The target is a DUF2277 domain-containing protein.

Target sequence: MCRNIKTLFNFEPEATEDEIHASALQFVRKLSGFNKPSQANEAAFDRAVAEVAEAARKLLTSLHTHAPARDREAEAEKAKERSRLRFG

Starting nanobody, numbered sequentially along the chain: QVQLVESGGGLVQAGGSLRLSCAASGSSIKDSAVGWYRQAPGKQREVVATSNAFGDGLYADSVKGRFTISRDNDKNTVDLQMNNLKPEDTADYYCRARIYIPGEDIKAYWGQGTQVTVSS

This is the structural model for those sequences.
């Protein structure tokens, strides 16, 4: 089951290569239906992941905003607090 | 190796104009958003104007209609045309670009700054 791809733009710290690659991998898995490709499709799968990651990097560097960057740790704490305030 | 170098600052009378230039070296800015920021003495650094990679400009309210950002990817530069300058535009002006270098994470790079003083 593919999980949602998370927002990477306008966070502090910046999105890492690992986060970008993980997002590209999730996308390719979802479209292809392969969690792990067979040997026969491995090259096509790996190329697609690399090309999607490259497009994502270009997107992330090309955009601009005047909104303050979101602090990744602070946003995680806000999400924990919202979850805590909901009764279980 | 990536460097951003600002130029064009100086002293100008209120109502005058200046053109700032940011020259990038060590990497192309063609896929990068680039912006101008300023910091007046005793104040926090603030965004003035930014250009996305396609040349669309976004401006702080205080400078809309007076400042124009432009990029030249062939020269690897981003300029800020500042017209109808006011004493409150007095600040150090900095260029910032978010750049991807293969094998590294995306990083923001800053120039050293260029001083603009607007006298009344």
């Amino acid at each position: 089951m593919c999980r949602n791809i998370k927002t990477l733009f306008n966070f502090e710290p910046e999105a890492t290569e690992d986060e970008i690659h993980a997002s590209a991998l999730q996308f390719v898995r979802k479209l292809s239906g392969f969690n792990k490709p067979s040997q026969a499709n491995e090259a096509a799968f790996d190329r697609a992941v690399a090309e999607v990651a490259e497009a994502a990097r270009k997107l992330l560097t090309s955009l601009h905003t005047h909104a303050p960057a979101r602090d990744r740790e602070a946003e995680a704490e806000k999400a924990k607090e919202r979850s805590r305030l909901r009764f279980g | 190796q990536v460097q951003l170098v600002e130029s064009g600052g100086g002293l100008v009378q209120a109502g005058g104009s200046l053109r700032l230039s940011c020259a990038a070296s060590g990497s192309s800015i063609k896929d990068s958003a680039v912006g101008w920021y300023r910091q007046a003495p005793g104040k926090q650094r603030e965004v003035v104007a930014t250009s996305n990679a396609f040349g669309d400009g976004l401006y702080a309210d205080s400078v809309k209609g007076r400042f124009t950002i432009s990029r030249d990817n062939d020269k690897n530069t981003v300029d800020l045309q500042m017209n109808n300058l006011k004493p409150e535009d007095t600040a150090d002006y900095y260029c910032r670009a978010r750049i991807y270098i293969p094998g590294e994470d995306i990083k923001a790079y800053w120039g050293q700054g260029t001083q603009v003083t607007v006298s009344s």

All structures and binding effects described here come from calculation rather than experiment.

The first design carried G57S+E104R+D105G. In the binder's CDR2, G57 grazed target H64. In CDR3, E104 brushed target E17, while D105 rested against target T16 and hydrogen-bonded to the E17 backbone. Computed binding went up, and this design became the incumbent, the base for further mutations. R104 made a backbone-to-backbone hydrogen bond with E17, binder Y100 gained a hydrogen bond to E17, and binder R98 reached target F9. S57 and G105 made only light contact. Removing acidic side chains near E17 may have let the loop settle, though no single mutation can take the credit.

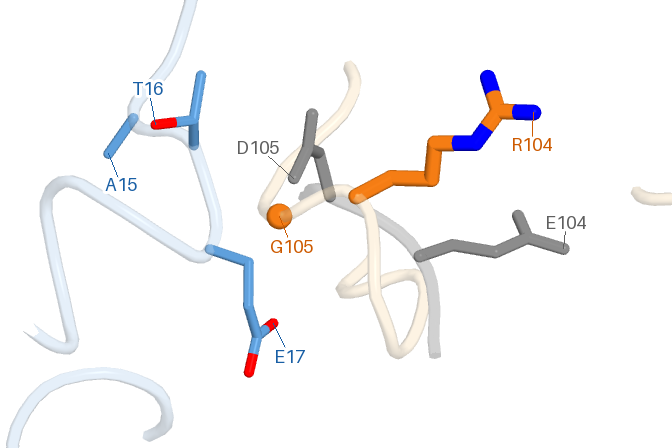
D105G and E104R beside target A15, T16 and E17, with old side chains in gray, new ones in orange and target residues in blue. These views use one predicted model apiece and draw its polar contacts as dashes; the description keeps to bonds found in a majority of the models.

D31E+I106N changed a CDR1 residue that skimmed target K58, T61 and S62, and a CDR3 isoleucine nestled among target E14, I20, L60 and T61. The calculation strongly disfavored the pair. E31 formed a salt bridge with target R57 and N106 hydrogen-bonded to T61, but position 106 lost I20, L60 and its backbone bond to target A15. A polar amide was probably a poor match for that greasy patch.

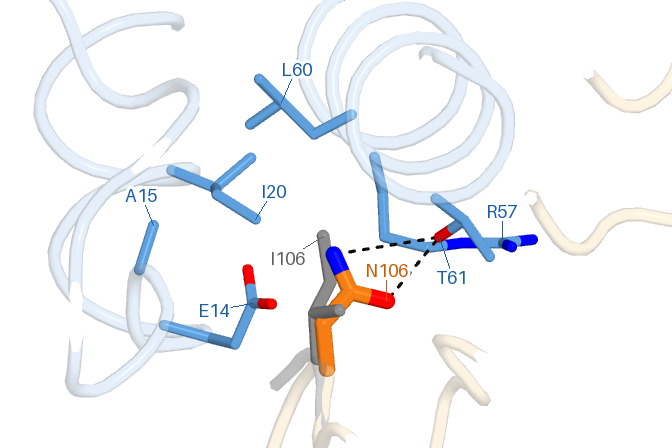
I106N among target E14, A15, I20, R57, L60 and T61.

Next came T50N+I99L+P102F. Binder T50, in CDR2, lay against target H64 and H66 and hydrogen-bonded to both. In CDR3, I99 grazed target T61 and P102 had no lasting contact. Computed binding dropped sharply. N50 held neither histidine, L99 had no stable partner, and F102 only brushed target E17. Framework residue V47 also lost H66. The small threonine may fit beside the histidines in a way that asparagine cannot.

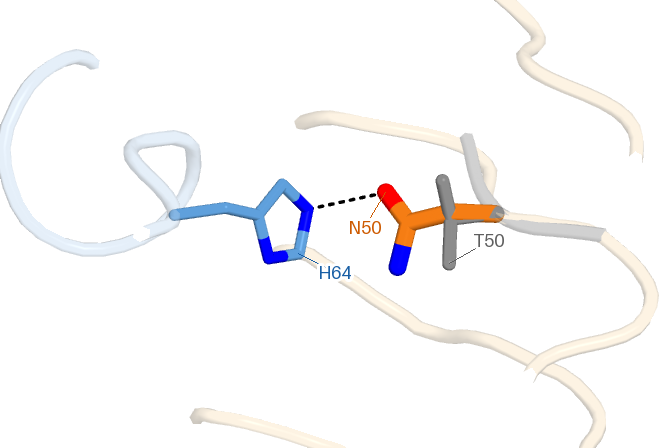
T50N near target H64, with the old binder laid onto the new pose.

In F54D+A108K, the outgoing CDR2 phenylalanine had leaned on target S62, and the CDR3 alanine had just reached target E14. The pair was predicted to be harmless but no real help, so the incumbent stayed. K108 formed salt bridges with target E12 and E14, while binder R96 lost its own bridge to E14 and D54 let go of S62. The gains and losses may have cancelled.

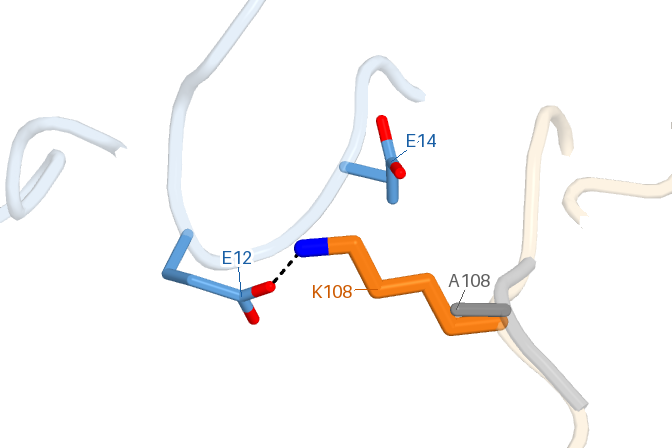
A108K beside target E12 and E14.

A33W+S57Q+L58F altered three residues around target H64. A33, in CDR1, touched it and shared a backbone hydrogen bond with target T61; S57 grazed it; and L58 lay against both it and target H66. This combination was predicted to be very harmful. W33 contacted T61 and bonded to the backbone of target L63, and F58 kept both histidines, but binder T50 lost its hold on H66 and its packing against H64. The larger rings plausibly crowded this site.

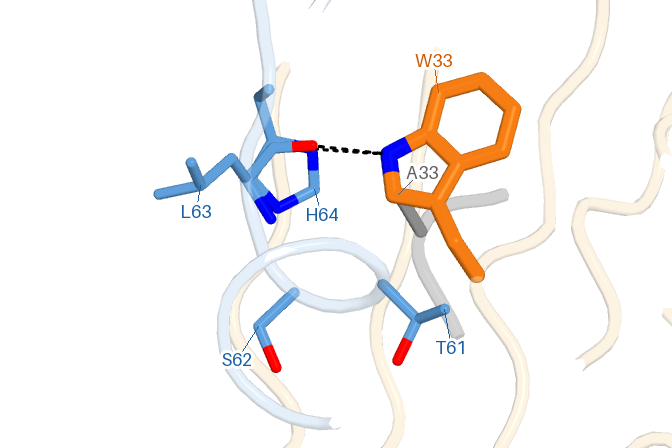
A33W with target T61, S62, L63 and H64.

G105D+K107R restored the starting aspartate where glycine skimmed target A15, T16 and E17, and replaced a CDR3 lysine that had no regular partner. Computed binding went far down. D105 regained its original contacts but sat close to the negative charge of E17, and the backbone bonds from binder R104 to E17 and binder I106 to A15 disappeared. Charge repulsion and added bulk likely unsettled the loop.

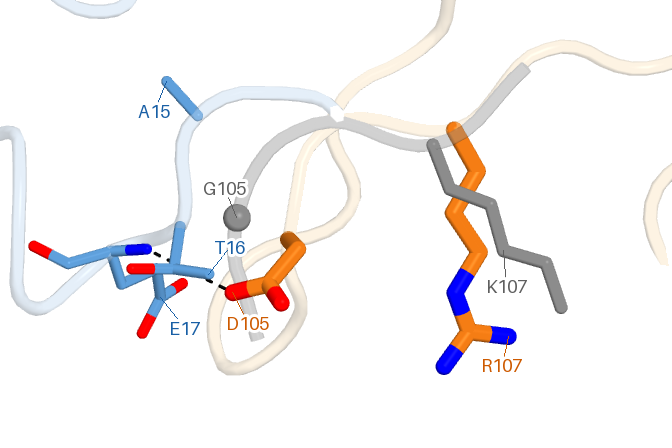
G105D and K107R near target A15, T16 and E17.

Y59Q+G105T put threonine at the same lightly touching glycine and replaced a CDR2 tyrosine at the edge of target H66. It was heavily disfavored by the calculation. No reliable bound arrangement emerged, so contacts cannot explain the result. One possibility is that a branched side chain prevents a loop shape that glycine allows.

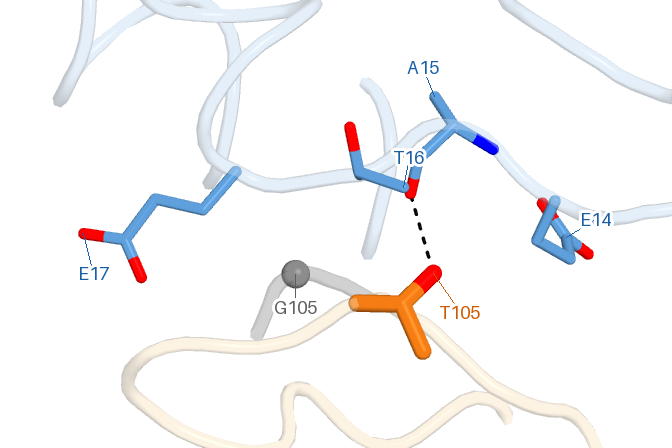
G105T with target E14, A15, T16 and E17.

F54E+G105D placed acids at the phenylalanine resting on target S62 and the glycine alongside target A15, T16 and E17. Computed binding went down. E54 found no lasting partner, D105 again approached the like charge of E17, and binder R104 again lost its backbone bond there. That repeated pattern suggests that aspartate at 105 disturbed the loop's fit.

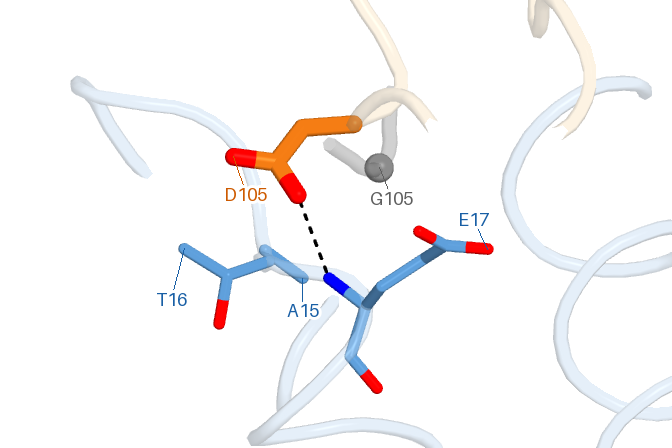
G105D alongside target A15, T16 and E17.

S51G+F54D+P102R+R104E spanned two loops. In CDR2, S51 grazed target H64 and F54 lay on target S62. In CDR3, P102 had no firm contact and R104 bonded to target E17, backbone to backbone. The calculation favored this design, and it became the incumbent. E104 kept that bond despite the charge reversal, as a main-chain interaction can. G51, D54 and R102 touched the target only lightly, but binder G103 gained a backbone hydrogen bond to E17, and binder A33 shifted from H64 to S62. The benefit may have come from how the loops sat, though the contacts single out no mutation.

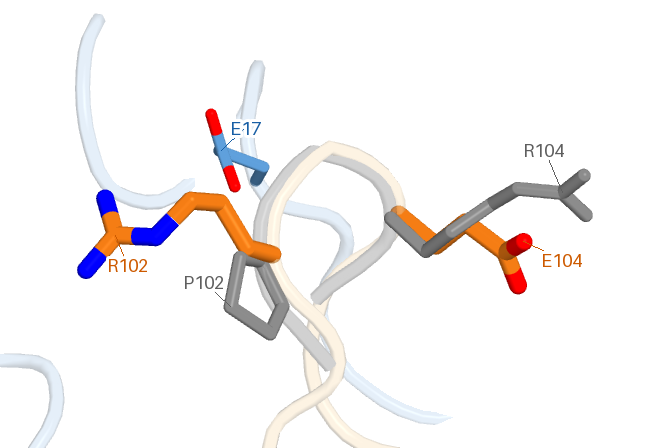
R104E and P102R around target E17.

D56E+R98Y+Y100F+E104D included two well-connected CDR3 residues. R98 touched target F9, formed a salt bridge with target E14, and hydrogen-bonded to the target backbone at L60, T61 and L63. Y100 bonded to target E17 and lay against target R57. Binder D56 grazed target H64, and E104 held the E17 backbone. The set was predicted to be severely harmful. It gave no dependable pose to inspect, but tyrosine is unlikely to replace arginine's charge and spread of hydrogen-bond donors.

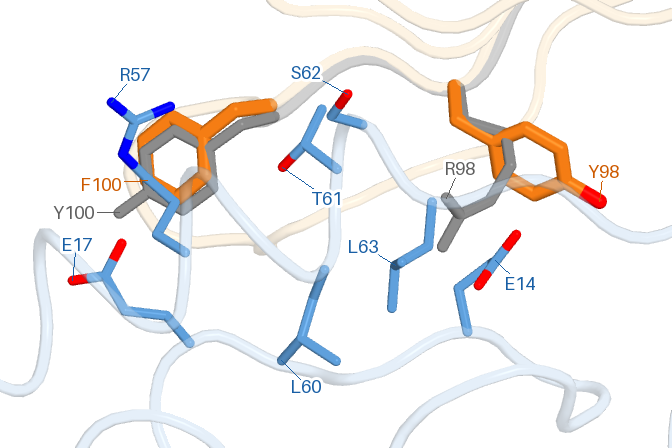
R98Y and Y100F laid onto the earlier design's pose, with target E14, E17, R57 and L60 through L63.

N52L+Y100V swapped in hydrophobic side chains for the CDR2 asparagine against target H64 and the tyrosine spanning target E17 and R57. Computed binding fell steeply. L52 still touched H64 and V100 still touched R57, but the hydrogen bond to E17 was gone, and binder T50 lost target H66. Packing alone apparently could not make up for those polar contacts.

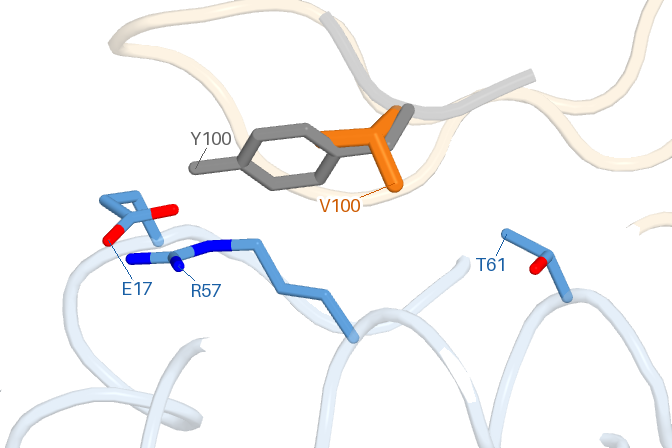
Y100V with target E17, R57 and T61.

N52D+S57E added negative charges to CDR2, where N52 pressed on target H64 and S57 brushed it. The mutations were predicted to be harmful. D52 kept its packing and gained a backbone hydrogen bond to H64, while E57 stayed peripheral. The contacts do not explain this result, although extra acids near binder D54 and D56 might have strained the loop.

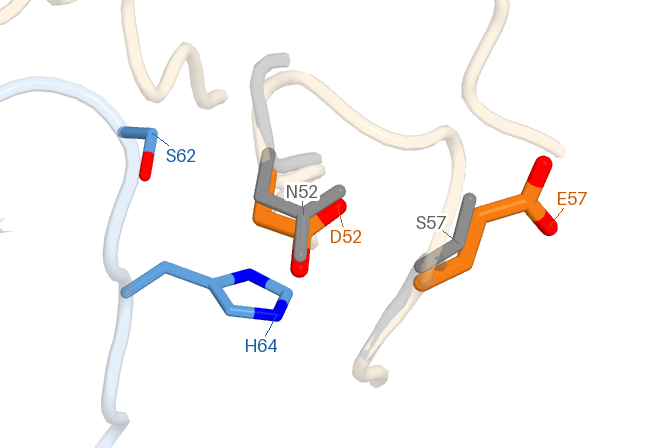
N52D and S57E near target S62 and H64.

Y100F+G105V removed the tyrosine hydroxyl that bonded to target E17 and enlarged the glycine skirting target A15, T16 and E17. The calculation disfavored this by a wide margin. F100 lay against E17 and target R57 without the hydrogen bond, and V105 rested on T16. The missing hydroxyl, the bulk at 105, or both could have been responsible.

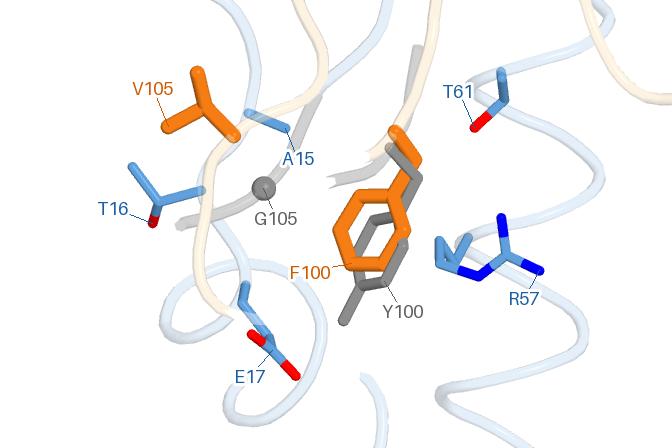
Y100F and G105V with target A15, T16, E17, R57 and T61.

L58I+A108K reshaped the CDR2 leucine lying against target H64 and H66 and lengthened the alanine that grazed target E14. Computed binding rose, making this the incumbent. I58 kept both histidines and added a backbone hydrogen bond to H66, while binder D56 gained one to H64. K108 again bridged target E12 and E14 at the expense of binder R96. Since A108K had brought no net gain alongside F54D, the benefit may have depended on isoleucine or on the changed background.

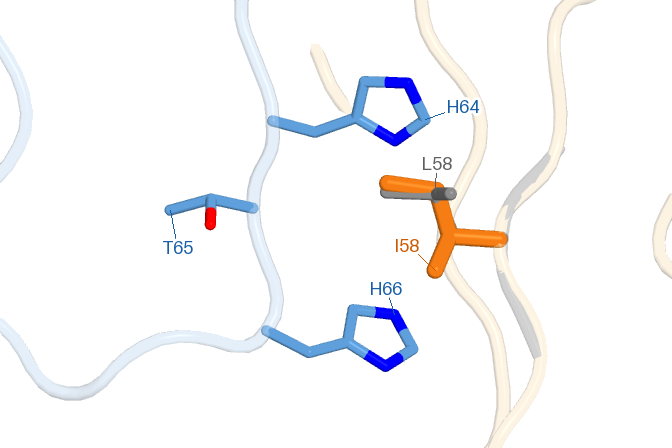
L58I beside target H64, T65 and H66.

S57G+I58L+G105D+K108A returned four positions to their starting residues. S57 had brushed target H64, I58 had held target H64 and H66, G105 had skimmed target A15 through E17, and K108 had paired with target E12 and E14. Computed binding plunged. No trustworthy pose remained to show why, but the result fitted the earlier setbacks involving aspartate at 105.

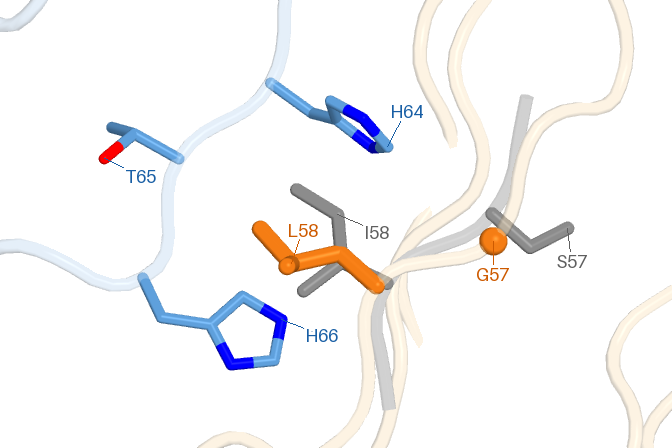
I58L and S57G with target H64, T65 and H66.

R98K+Y100L replaced the arginine linking target F9, E14 and the backbone around L60, along with the tyrosine against target E17 and R57. The calculation disfavored the change. K98 kept hydrogen bonds to the backbone of target L60 and L63 but lost F9 and the E14 salt bridge, and L100 retained only R57. Positive charge alone seemed unable to reproduce the reach of arginine's broad, flat tip.

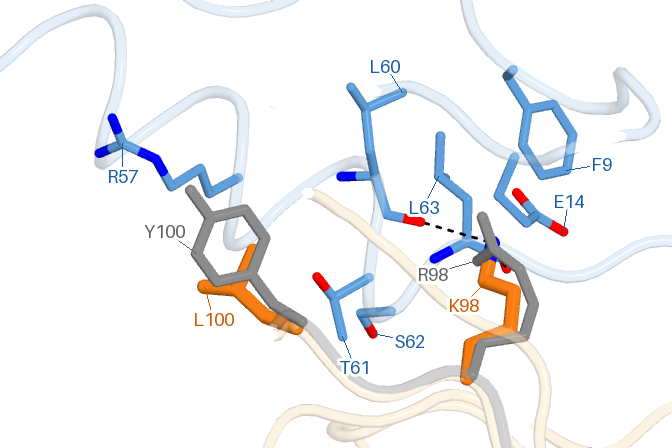
R98K and Y100L among target F9, E14, R57 and L60 through L63.

In N52H+I101K, the original asparagine sat against target H64 and the CDR3 isoleucine just reached target E17. The pair was predicted to be highly harmful. H52 touched target S62 as well as H64, but binder T50 lost its packing against target H66 and binder I58 lost its backbone bond there. K101 formed no salt bridge with E17. The ring at 52 may have nudged CDR2 out of position.

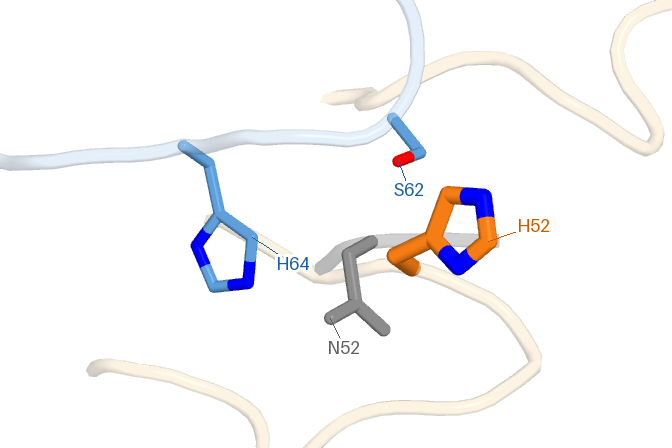
N52H beside target S62 and H64.

D31G+I58Y+Y100D+R102H reached into all three CDRs. D31 shared a backbone bond with target S62, I58 held target H64 and H66, Y100 spanned target E17 and R57, and R102 grazed E17. Computed binding went down drastically. The binder could not be placed reliably, so the cause is uncertain, but an acid near E17 and a large ring at 58 are both plausible liabilities.

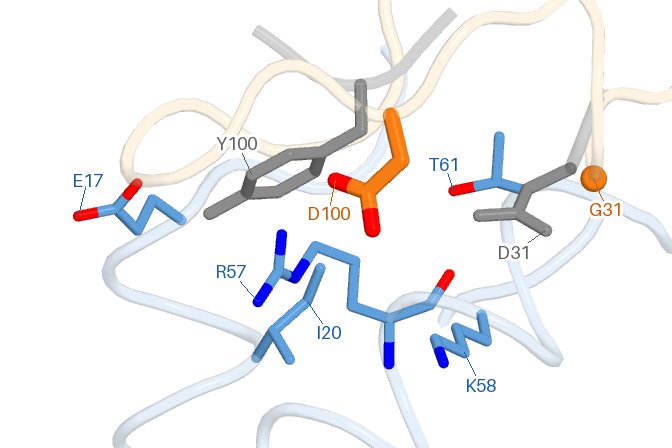
Y100D and D31G laid onto the earlier design's pose, with target E17, I20, R57, K58 and T61.

The best design overall was the one produced by L58I+A108K. It differed from the start by S51G+F54D+G57S+L58I+P102R+D105G+A108K, with far better computed binding and a confidently predicted interface.

Final sequence: QVQLVESGGGLVQAGGSLRLSCAASGSSIKDSAVGWYRQAPGKQREVVATGNADGDSIYADSVKGRFTISRDNDKNTVDLQMNNLKPEDTADYYCRARIYIRGEGIKKYWGQGTQVTVSS

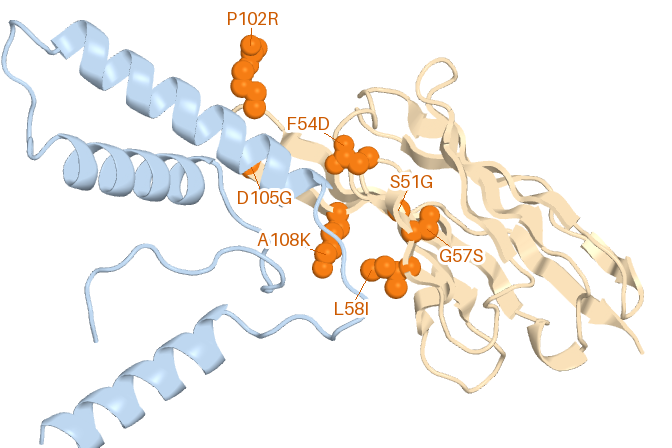
The whole final complex, with the target in pale blue, the binder in pale orange and side chains that differ from the start as orange spheres.

Against this target, the predictions favored a binder that held two neighboring surfaces, though mutations always came in groups and each position's preference is an inference. In CDR3, they favored arginine at 98 to join target E14 to the backbone around L60, tyrosine at 100 to span target E17 and R57, and hydrophobic isoleucine at 106 against target L60 and T61. Glycine at 105 appeared to let the loop's backbone bond along the target, and lysine at 108 complemented target E12 and E14.

Around target H64 and H66, the predictions favored compact binder residues: alanine at 33, threonine at 50, asparagine at 52 and isoleucine or leucine at 58, supported by framework V47. They disfavored designs that brought bulky rings to this histidine site, broke the contact between binder T50 and target H66, replaced binder R98 or Y100, made position 106 polar, or put an acidic or branched side chain at 105.